The target is a DUF86 domain-containing protein from Cellulomonas.

Target sequence: MTRTPVHHVEDALEHLGVVRSHLDHVPTQAGLALDAVCMRLSAAIESIGRLPGPMRDAVCSGKWDRARGLRNRLVHGYESVEPAEVLRALERELDPLERGLHDAATPS

Starting minibinder sequence: SEARKARVKEIRIALVLGVLRARFLMRAPDANSPENQAKLRETQEALRALLAALEATKGPEEQEDFEFFKEVVAKYQ

Computed backbone of the complex, before any changes:
């Protein structure tokens, strides 16, 4: 049974859902909020990385190396991550990844 | 100064969070609901205020970041 790949897609989408929740409840310490967002974004990308190669490549539109690079940048911790650099990477990479995850979760 | 640089970083972090919030609100299945539209308007207003704060607080070394945030925030107005 190959339910494990579906669980990885679901885990990635769940992490993105938590990002949305964090953004709805911005705390008084914006730095902590950004750290939590970065942590969950990296966890979502890690879940994509656990997919079988063909499925991972489909989710990433063949650009897994770029997603992995983003994940590596995010895990350096909030002290080493410049806010503008995070946003630049997310502006480029997040929409395609999110679309690929939704396509993989609902293939019809 | 150290205080100014800390304040600039705080404003930039808030800008990132606000842009992401606007992005997720605009892409939600219920993006057109009155509740989500109100949240989006509040977020857009906050982003404009944060840009004004950044413009007032930044030094020359942050000018490129300011132009970037200005460009990105415009996409979510």
């Amino acid at each position: 049974m190959t339910r494990t790949p579906v669980h990885h897609v679901e885990d990635a989408l769940e992490h993105l859902g938590v990002v949305r929740s964090h953004l709805d409840h911005v705390p008084t310490q914006a730095g902590l909020a950004l750290d939590a967002v970065c942590m969950r974004l990296s966890a979502a990308i890690e879940s994509i990385g656990r997919l079988p190669g063909p499925m991972r490549d489909a989710v990433c539109s063949g650009k897994w190396d770029r997603a992995r690079g983003l994940r590596n940048r995010l895990v350096h911790g909030y002290e080493s991550v410049e806010p503008a650099e995070v946003l630049r990477a997310l502006e480029r990479e997040l929409d395609p990844l999110e679309r690929g995850l939704h396509d993989a979760a609902t293939p019809s | 100064s150290e205080a100014r640089k800390a304040r600039v970083k705080e404003i930039r972090i808030a800008l990132v969070l606000g842009v992401l919030r606007a992005r997720f609100l605009m892409r939600a299945p219920d993006a057109n609901s009155p509740e989500n539209q109100a949240k989006l308007r509040e977020t857009q207003e906050a982003l404009r205020a944060l840009l004004a704060a950044l413009e007032a607080t930044k030094g020359p070394e942050e000018q490129e970041d300011f132009e970037f945030f200005k460009e990105v925030v415009a996409k979510y107005q």

Nothing here has been measured: all structures and outcomes are computed predictions.

## Trial 1

The binder takes R to K at position 12, L to I at position 17 and R to E at position 23, all in helix 1. R12 forms a salt bridge with target E82, L17 rests on target A30, A33 and L34, and R23 pairs with target D95 and E98. Following these substitutions, the binder is predicted to bind more weakly, so the starting design remains the running best. No reliable pose emerges. A glutamate facing the acidic D95 and E98 is a plausible cause, though it is not tested alone.

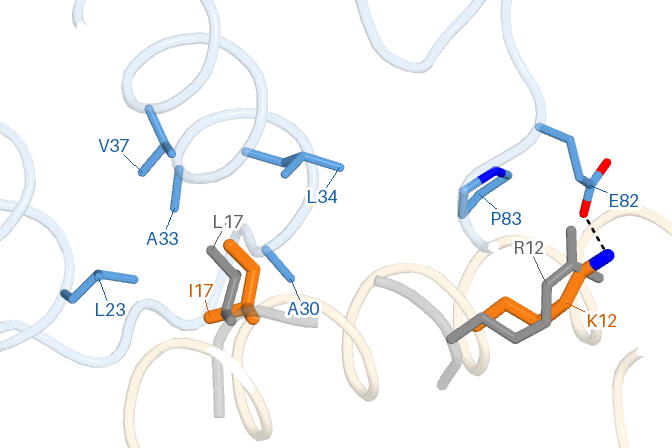
L to I at position 17 and R to K at position 12 near target A30, L34 and E82, with old side chains gray, new ones orange and target residues blue. Only one of the repeated predictions is pictured each time, with dashes for its possible hydrogen bonds; the discussion ignores those that don't recur across predictions.

## Trial 2

The substitutions are I to Y at position 13, R to N at position 23 and F to W at position 68. I13 sits against target A30, G31, L34 and P83, R23 reaches the target's acidic pair, and F68 in helix 3 covers target A84, L87 and R88. The model indicates impaired binding, and the set is dropped. The variant's placement is uncertain. Crowding by the larger rings or loss of the positive charge could be responsible.

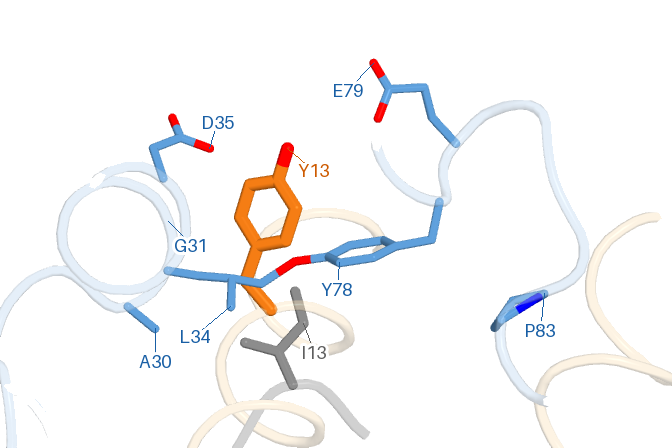
I to Y at position 13 near target A30, G31, L34 and P83.

## Trial 3

This trial combines A to E at position 3, K to R at position 9 and D to S at position 65. A3 has no lasting target contact, K9 grazes target Y78, and D65 grazes target A84 and R88. Binding is expected to increase, and this becomes the running best. R9 hydrogen-bonds to the backbone of target V81 and lies against P83, while binder V72 gains contact with target L87. E3 stays off the target and S65 only brushes it, so arginine's longer reach is the likeliest, though unisolated, explanation.

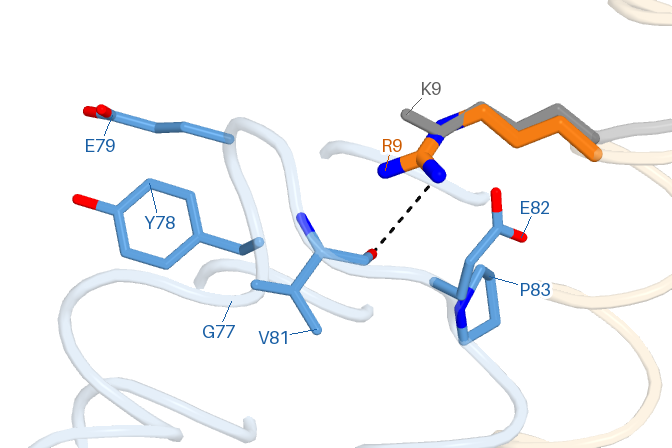
K to R at position 9 near target Y78, V81 and P83.

## Trial 4

Y to R at position 76 replaces a helix 3 tyrosine that hydrogen-bonds to target E91. Once it is in the sequence, predicted affinity is higher, and the substitution is kept. R76 forms a salt bridge with E91, while binder V72 loses its contact with target L87. A charged partner probably suits this carboxylate better than a neutral hydroxyl.

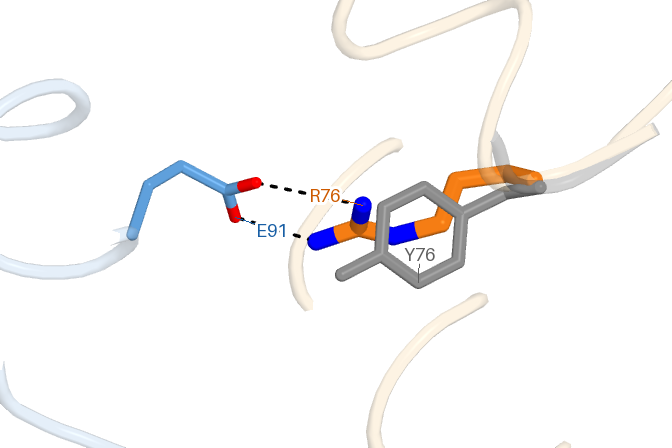
Y to R at position 76 beside target E91.

## Trial 5

The binder takes R to K at position 9, F to M at position 68 and V to A at position 72. In the running best, R9 touches target P83, F68 covers target A84, L87 and R88, and V72 meets target E91. Modelled binding deteriorates sharply, and the set is dropped. K9 and M68 keep those partners, but A72 only skims target L87 and E91. Losing both the ring and the valine's bulk may loosen helix 3's fit.

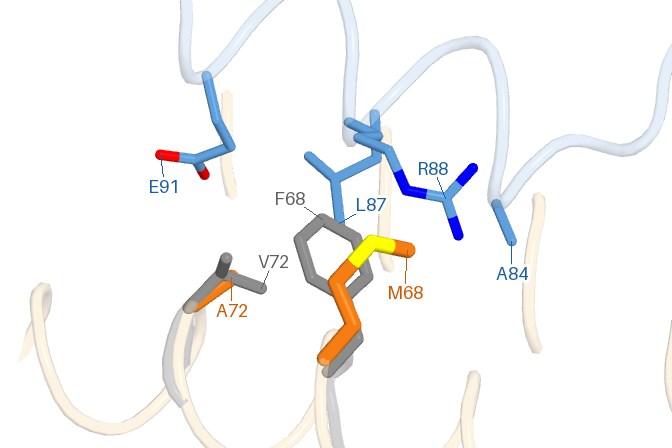
F to M at position 68 and V to A at position 72 near target A84, L87, R88 and E91.

## Trial 6

F to L at position 68 alone changes the ring lying over target A84, L87 and R88. According to the prediction, this variant binds far worse than the running best, so F68 stays. No dependable pose is found. Leucine is also hydrophobic, which suggests that this site needs phenylalanine's broad, flat shape as well as its nonpolar character.

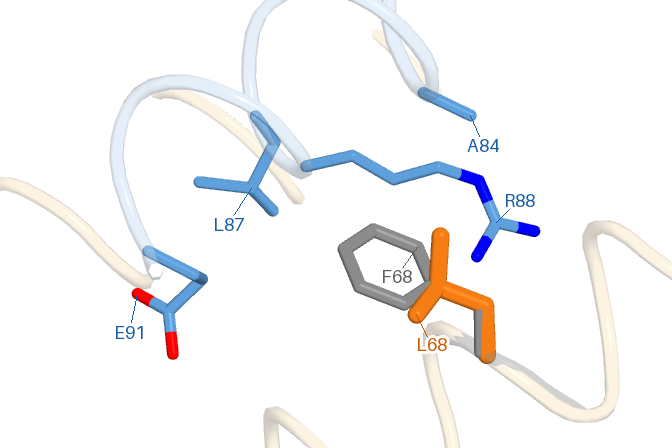
F to L at position 68, overlaid on the earlier design's pose, with target A84, L87, R88 and E91.

## Trial 7

R to K at position 12 now comes alone. R12 pairs with target E82 and touches P83. Following this substitution, the binder is predicted to bind more strongly, and K12 is carried forward. Lysine keeps those interactions and also lies against E82, so the smaller side chain may fit more comfortably. This points to the other substitutions as the trouble in trial 1.

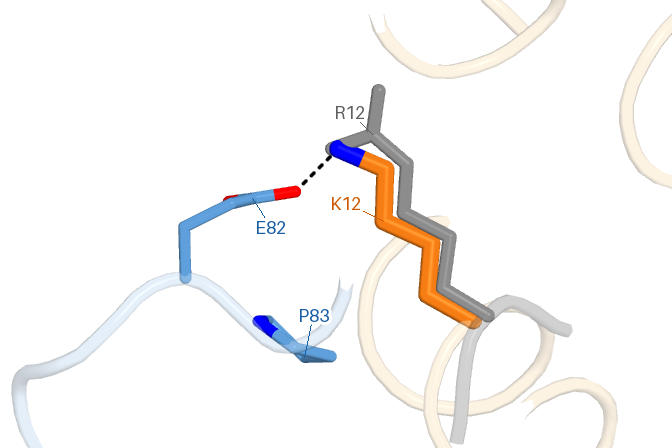
R to K at position 12 beside target E82 and P83.

## Trial 8

The substitutions are L to W at position 20, R to V at position 21 and D to W at position 30. Binder L20 nestles among target L23, L87 and L90, R21 hydrogen-bonds to the backbone of target L23, and loop residue D30 has no lasting contact. The model indicates severely impaired binding, and none is kept. The pose is unreliable. Tryptophan may be too large for the leucine cluster, and valine's side chain cannot hydrogen-bond.

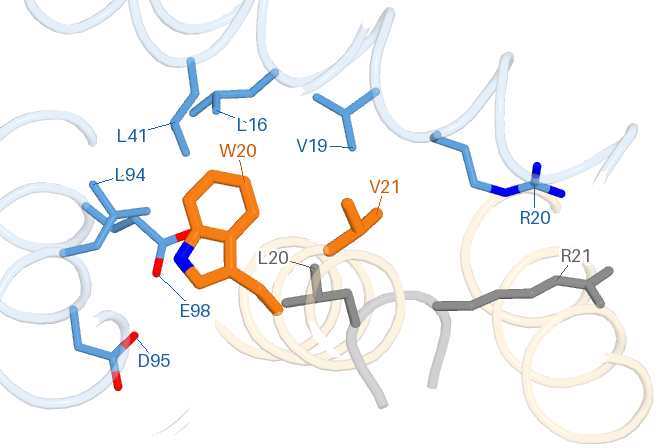
L to W at position 20 and R to V at position 21, with target V19, R20 and L94.

## Trial 9

This trial combines R to L at position 23, N to T at position 36 and R to Y at position 76. R23 pairs with target D95 and E98 and R76 with target E91, while N36 lies off the interface. Binding is expected to fall steeply, so the running best stands. The variant cannot be placed with confidence. Removing positive charge opposite this acidic stretch is the probable cause.

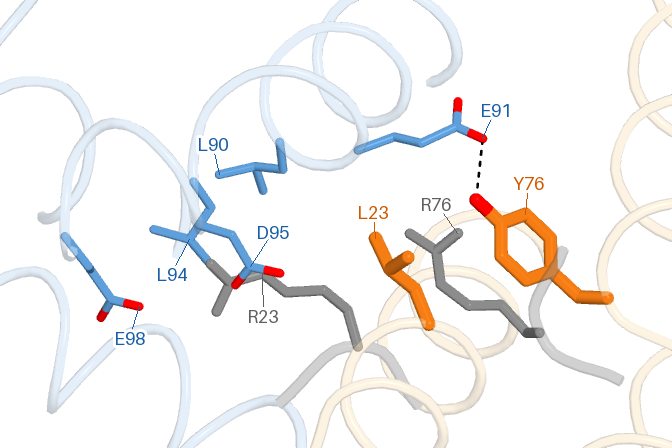
R to L at position 23 and R to Y at position 76, with target E91, D95 and E98.

## Trial 10

K to Q at position 12 replaces the lysine that pairs with target E82 and touches P83. With it in place, predicted affinity is about unchanged, and K12 stays. Q12 keeps only the P83 contact. The salt bridge therefore seems dispensable, and lysine's advantage over arginine may be one of size.

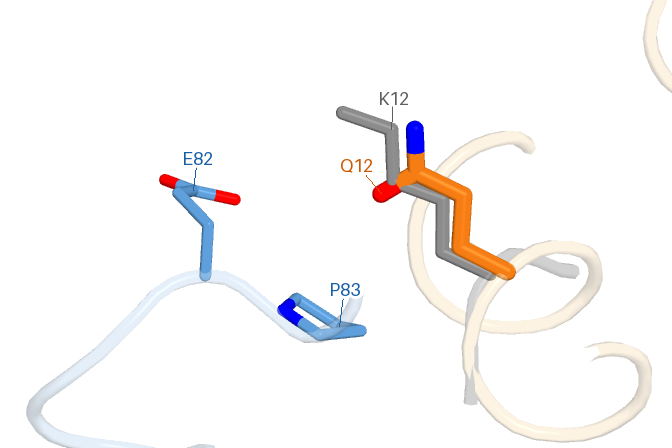
K to Q at position 12 beside target E82 and P83.

## Trial 11

Helix 2 takes A to Q at position 46, A to E at position 53 and A to V at position 56. None of these alanines steadily touches the target. Modelled binding improves over the running best, and all are carried forward. The new residues also lie off the interface, so contacts do not explain the gain.

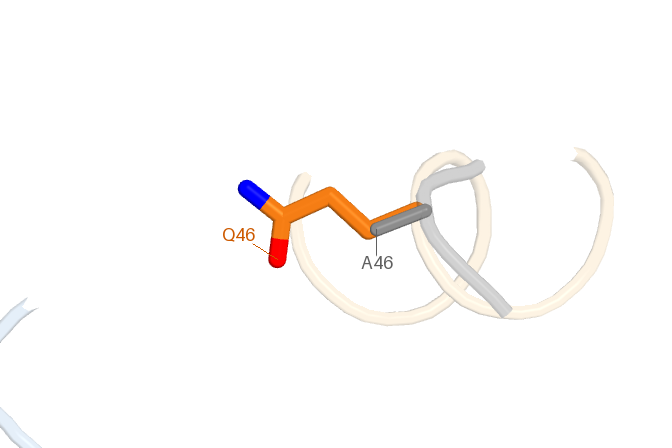
A to Q at position 46, with no target residue close enough to draw.

## Trial 12

F to Y at position 66 adds a hydroxyl to a helix 3 ring with no lasting target contact. According to the prediction, the variant binds much like the running best, which keeps F66. Y66 does not engage the target either. Binder R27 comes near the like-charged target R99, at no evident cost.

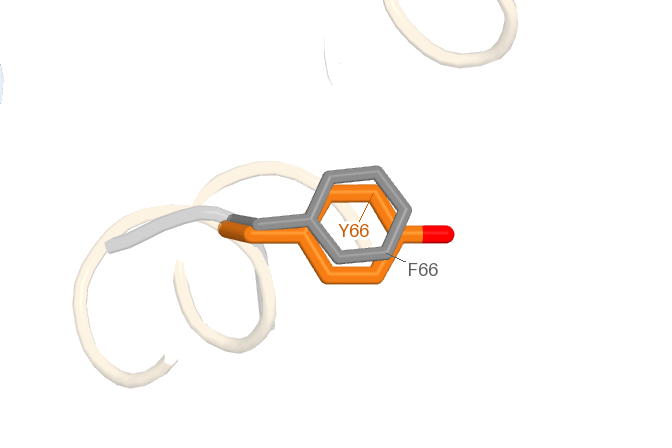
F to Y at position 66, with no target residue close enough to draw.

## Trial 13

A to Q at position 14 lengthens a helix 1 residue that has no steady partner on the target. Following this substitution, the binder is predicted to bind more strongly and becomes the running best. Q14 just brushes target A30, too faint a contact to explain the gain convincingly.

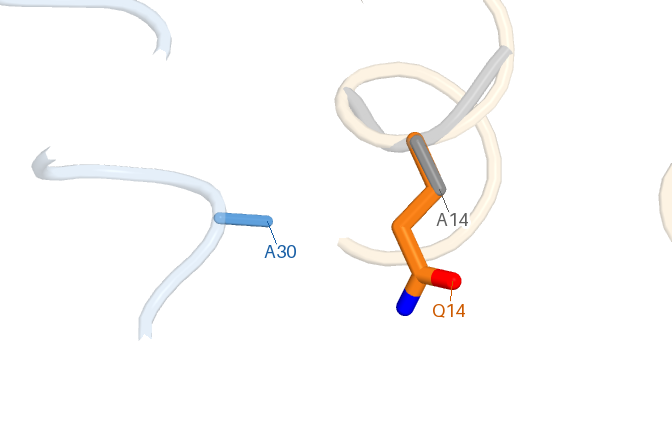
A to Q at position 14 beside target A30.

## Trial 14

The binder takes R to Q at position 9, I to F at position 13 and K to Y at position 39. R9 now hydrogen-bonds to the backbone of target Y78, I13 sits against target A30, G31, L34 and P83, and K39 in helix 2 pairs with target D24. The model indicates greatly impaired binding, and the set is dropped. Q9 loses the hydrogen bond, F13 keeps the same neighbors, and Y39 trades the salt bridge for backbone hydrogen bonds to target D24 and H25. Lost positive charge or crowding at position 13 could each contribute.

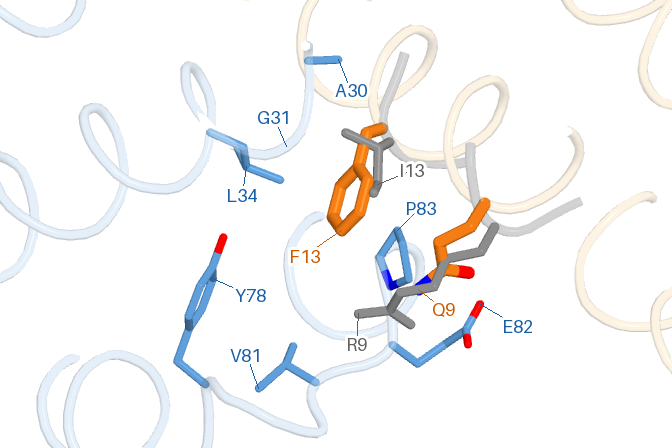
I to F at position 13 and R to Q at position 9 near target A30, L34, Y78 and P83.

## Trial 15

F to M at position 24 replaces a helix 1 ring resting on target V19, R20, L23 and L94. Binding is expected to stay roughly level, and F24 is retained. M24 reaches only target R20 and L23. Binder L20 loses target L87, while binder R21 gains a hydrogen bond to the backbone of target D24, which may offset the reduced packing.

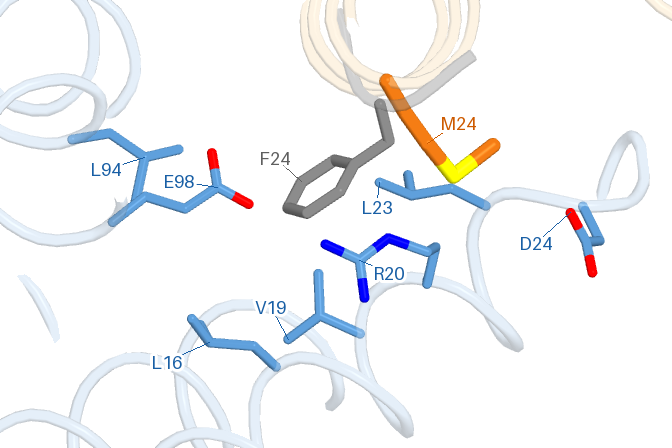
F to M at position 24 near target V19, R20, L23 and L94.

## Trial 16

L to N at position 20 changes the binder residue seated among target L23, L87 and L90. With asparagine there, predicted affinity is much lower, so L20 stays. N20 touches only target L23. Binder V16 also loses target L87, L17 loses target L34, and R21 loses its backbone hydrogen bond. A polar amide probably cannot pay for shedding water in this hydrophobic site, unsettling its neighbors.

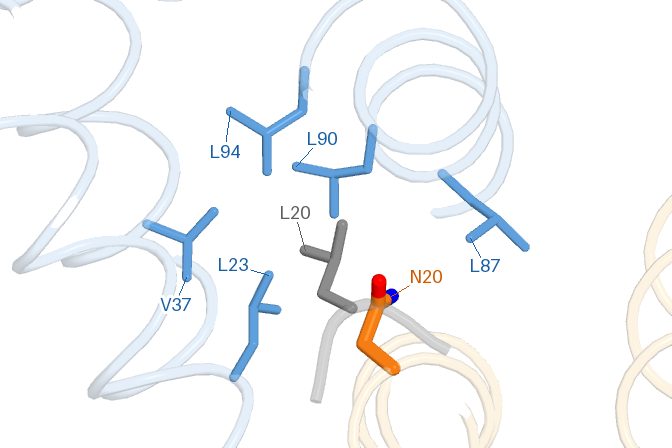
L to N at position 20 near target L23, L87 and L90.

## Trial 17

The substitutions are V to A at position 16, R to Q at position 23 and R to K at position 76. V16 touches target P83 and L87, R23 pairs with target D95 and E98, and R76 with target E91. Modelled binding deteriorates, and the running best stands. K76 preserves its salt bridge, but Q23 shifts to target E91, A16 no longer reaches L87, and binder L17 loses its packing. Both lost charge pairing and a looser hydrophobic fit may matter.

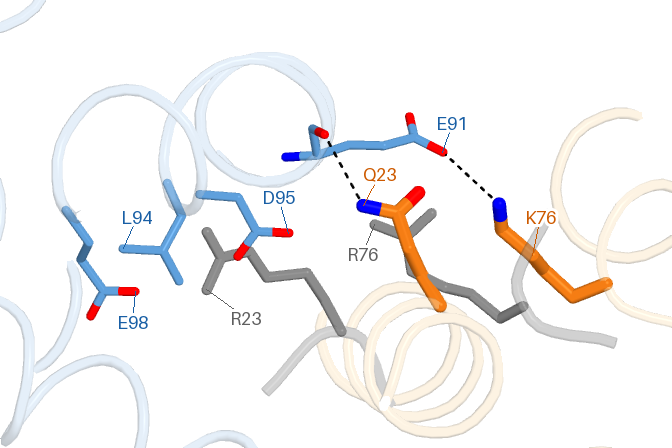
R to Q at position 23 and R to K at position 76 near target E91, D95 and E98.

## Trial 18

This trial combines R to K at position 9, R to M at position 21 and F to M at position 24. R9 and R21 hydrogen-bond to the backbones of target Y78 and L23, respectively, and F24 covers target V19, R20, L23 and L94. According to the prediction, the variant binds worse than the running best, and it is dropped. K9 keeps its hydrogen bond but leaves target P83, M21 loses its hydrogen bond, M24 misses L94, and binder K39 parts from target D24. Since M24 alone is about neutral, the arginine replacements are the likelier cause.

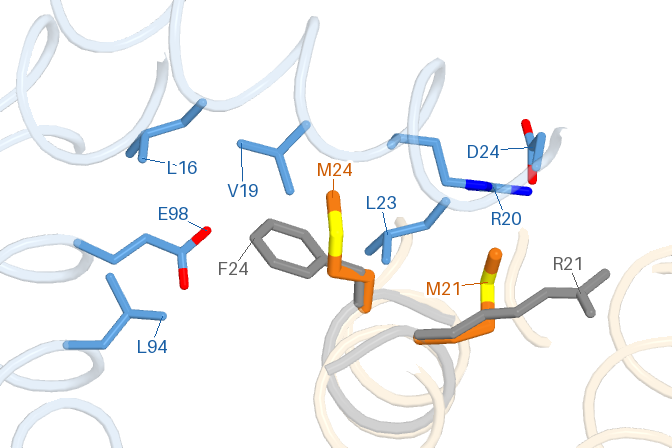
F to M at position 24 and R to M at position 21 near target V19, R20, L23 and D24.

## Trial 19

F to W at position 68 now comes alone, enlarging the ring over target A84, L87 and R88. Following this substitution, the binder is predicted to bind more weakly, and F68 stays. W68 keeps those neighbors and adds target E91, so the contacts alone do not explain the loss. Tryptophan costs less than leucine, suggesting a preference for an aromatic ring of phenylalanine's size.

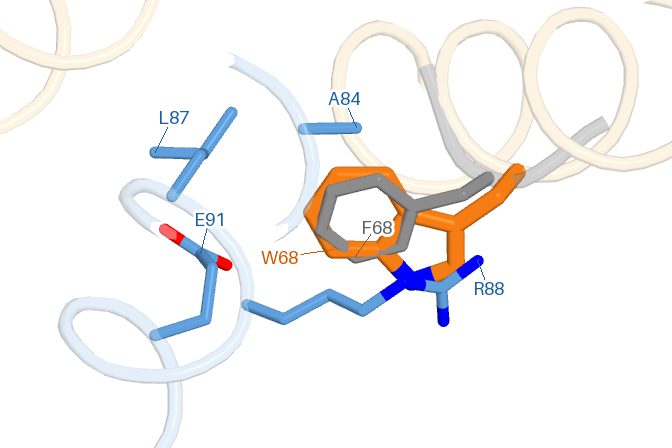
F to W at position 68 near target A84, L87, R88 and E91.

## The final design

The overall best comes from trial 13 and is predicted to bind far better than the start, with a confidently modelled interface. It carries the new residues E3, R9, K12, Q14, Q46, E53, V56, S65 and R76.

Final sequence: SEERKARVREIKIQLVLGVLRARFLMRAPDANSPENQAKLRETQEQLRALLAELEVTKGPEEQESFEFFKEVVAKRQ

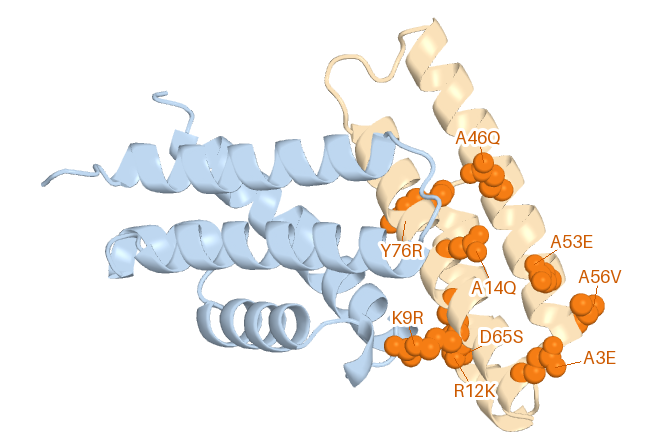
The final complex, with the target pale blue, the binder pale orange and side chains that differ from the start as orange spheres.

## What this target wants

The predictions favor a hydrophobic center built from binder helices 1 and 3. The clearest preferences are leucine at position 20, among target L23, L87 and L90, and phenylalanine at position 68, over target A84, L87 and R88. Binder I13, V16, L17, V19, F24, F69 and V72 complete this surface, and position 24 also accepts methionine.

Around that center, the predictions favor positive side chains facing the target's acids: binder R76 at target E91 and, on less direct evidence, R23 and R27 at target D95 and E98, and K39 at target D24. Binder R9 and R21 supply hydrogen bonds to the target's backbone. Position 12 prefers lysine to arginine, with glutamine serving about as well as lysine.

The predictions argue against polar asparagine at position 20 and against leucine or tryptophan at position 68. From combined substitutions only, they also disfavor aromatic rings at positions 13 and 20, alanine at positions 16 and 72, and giving up the arginines at positions 9, 21 and 23.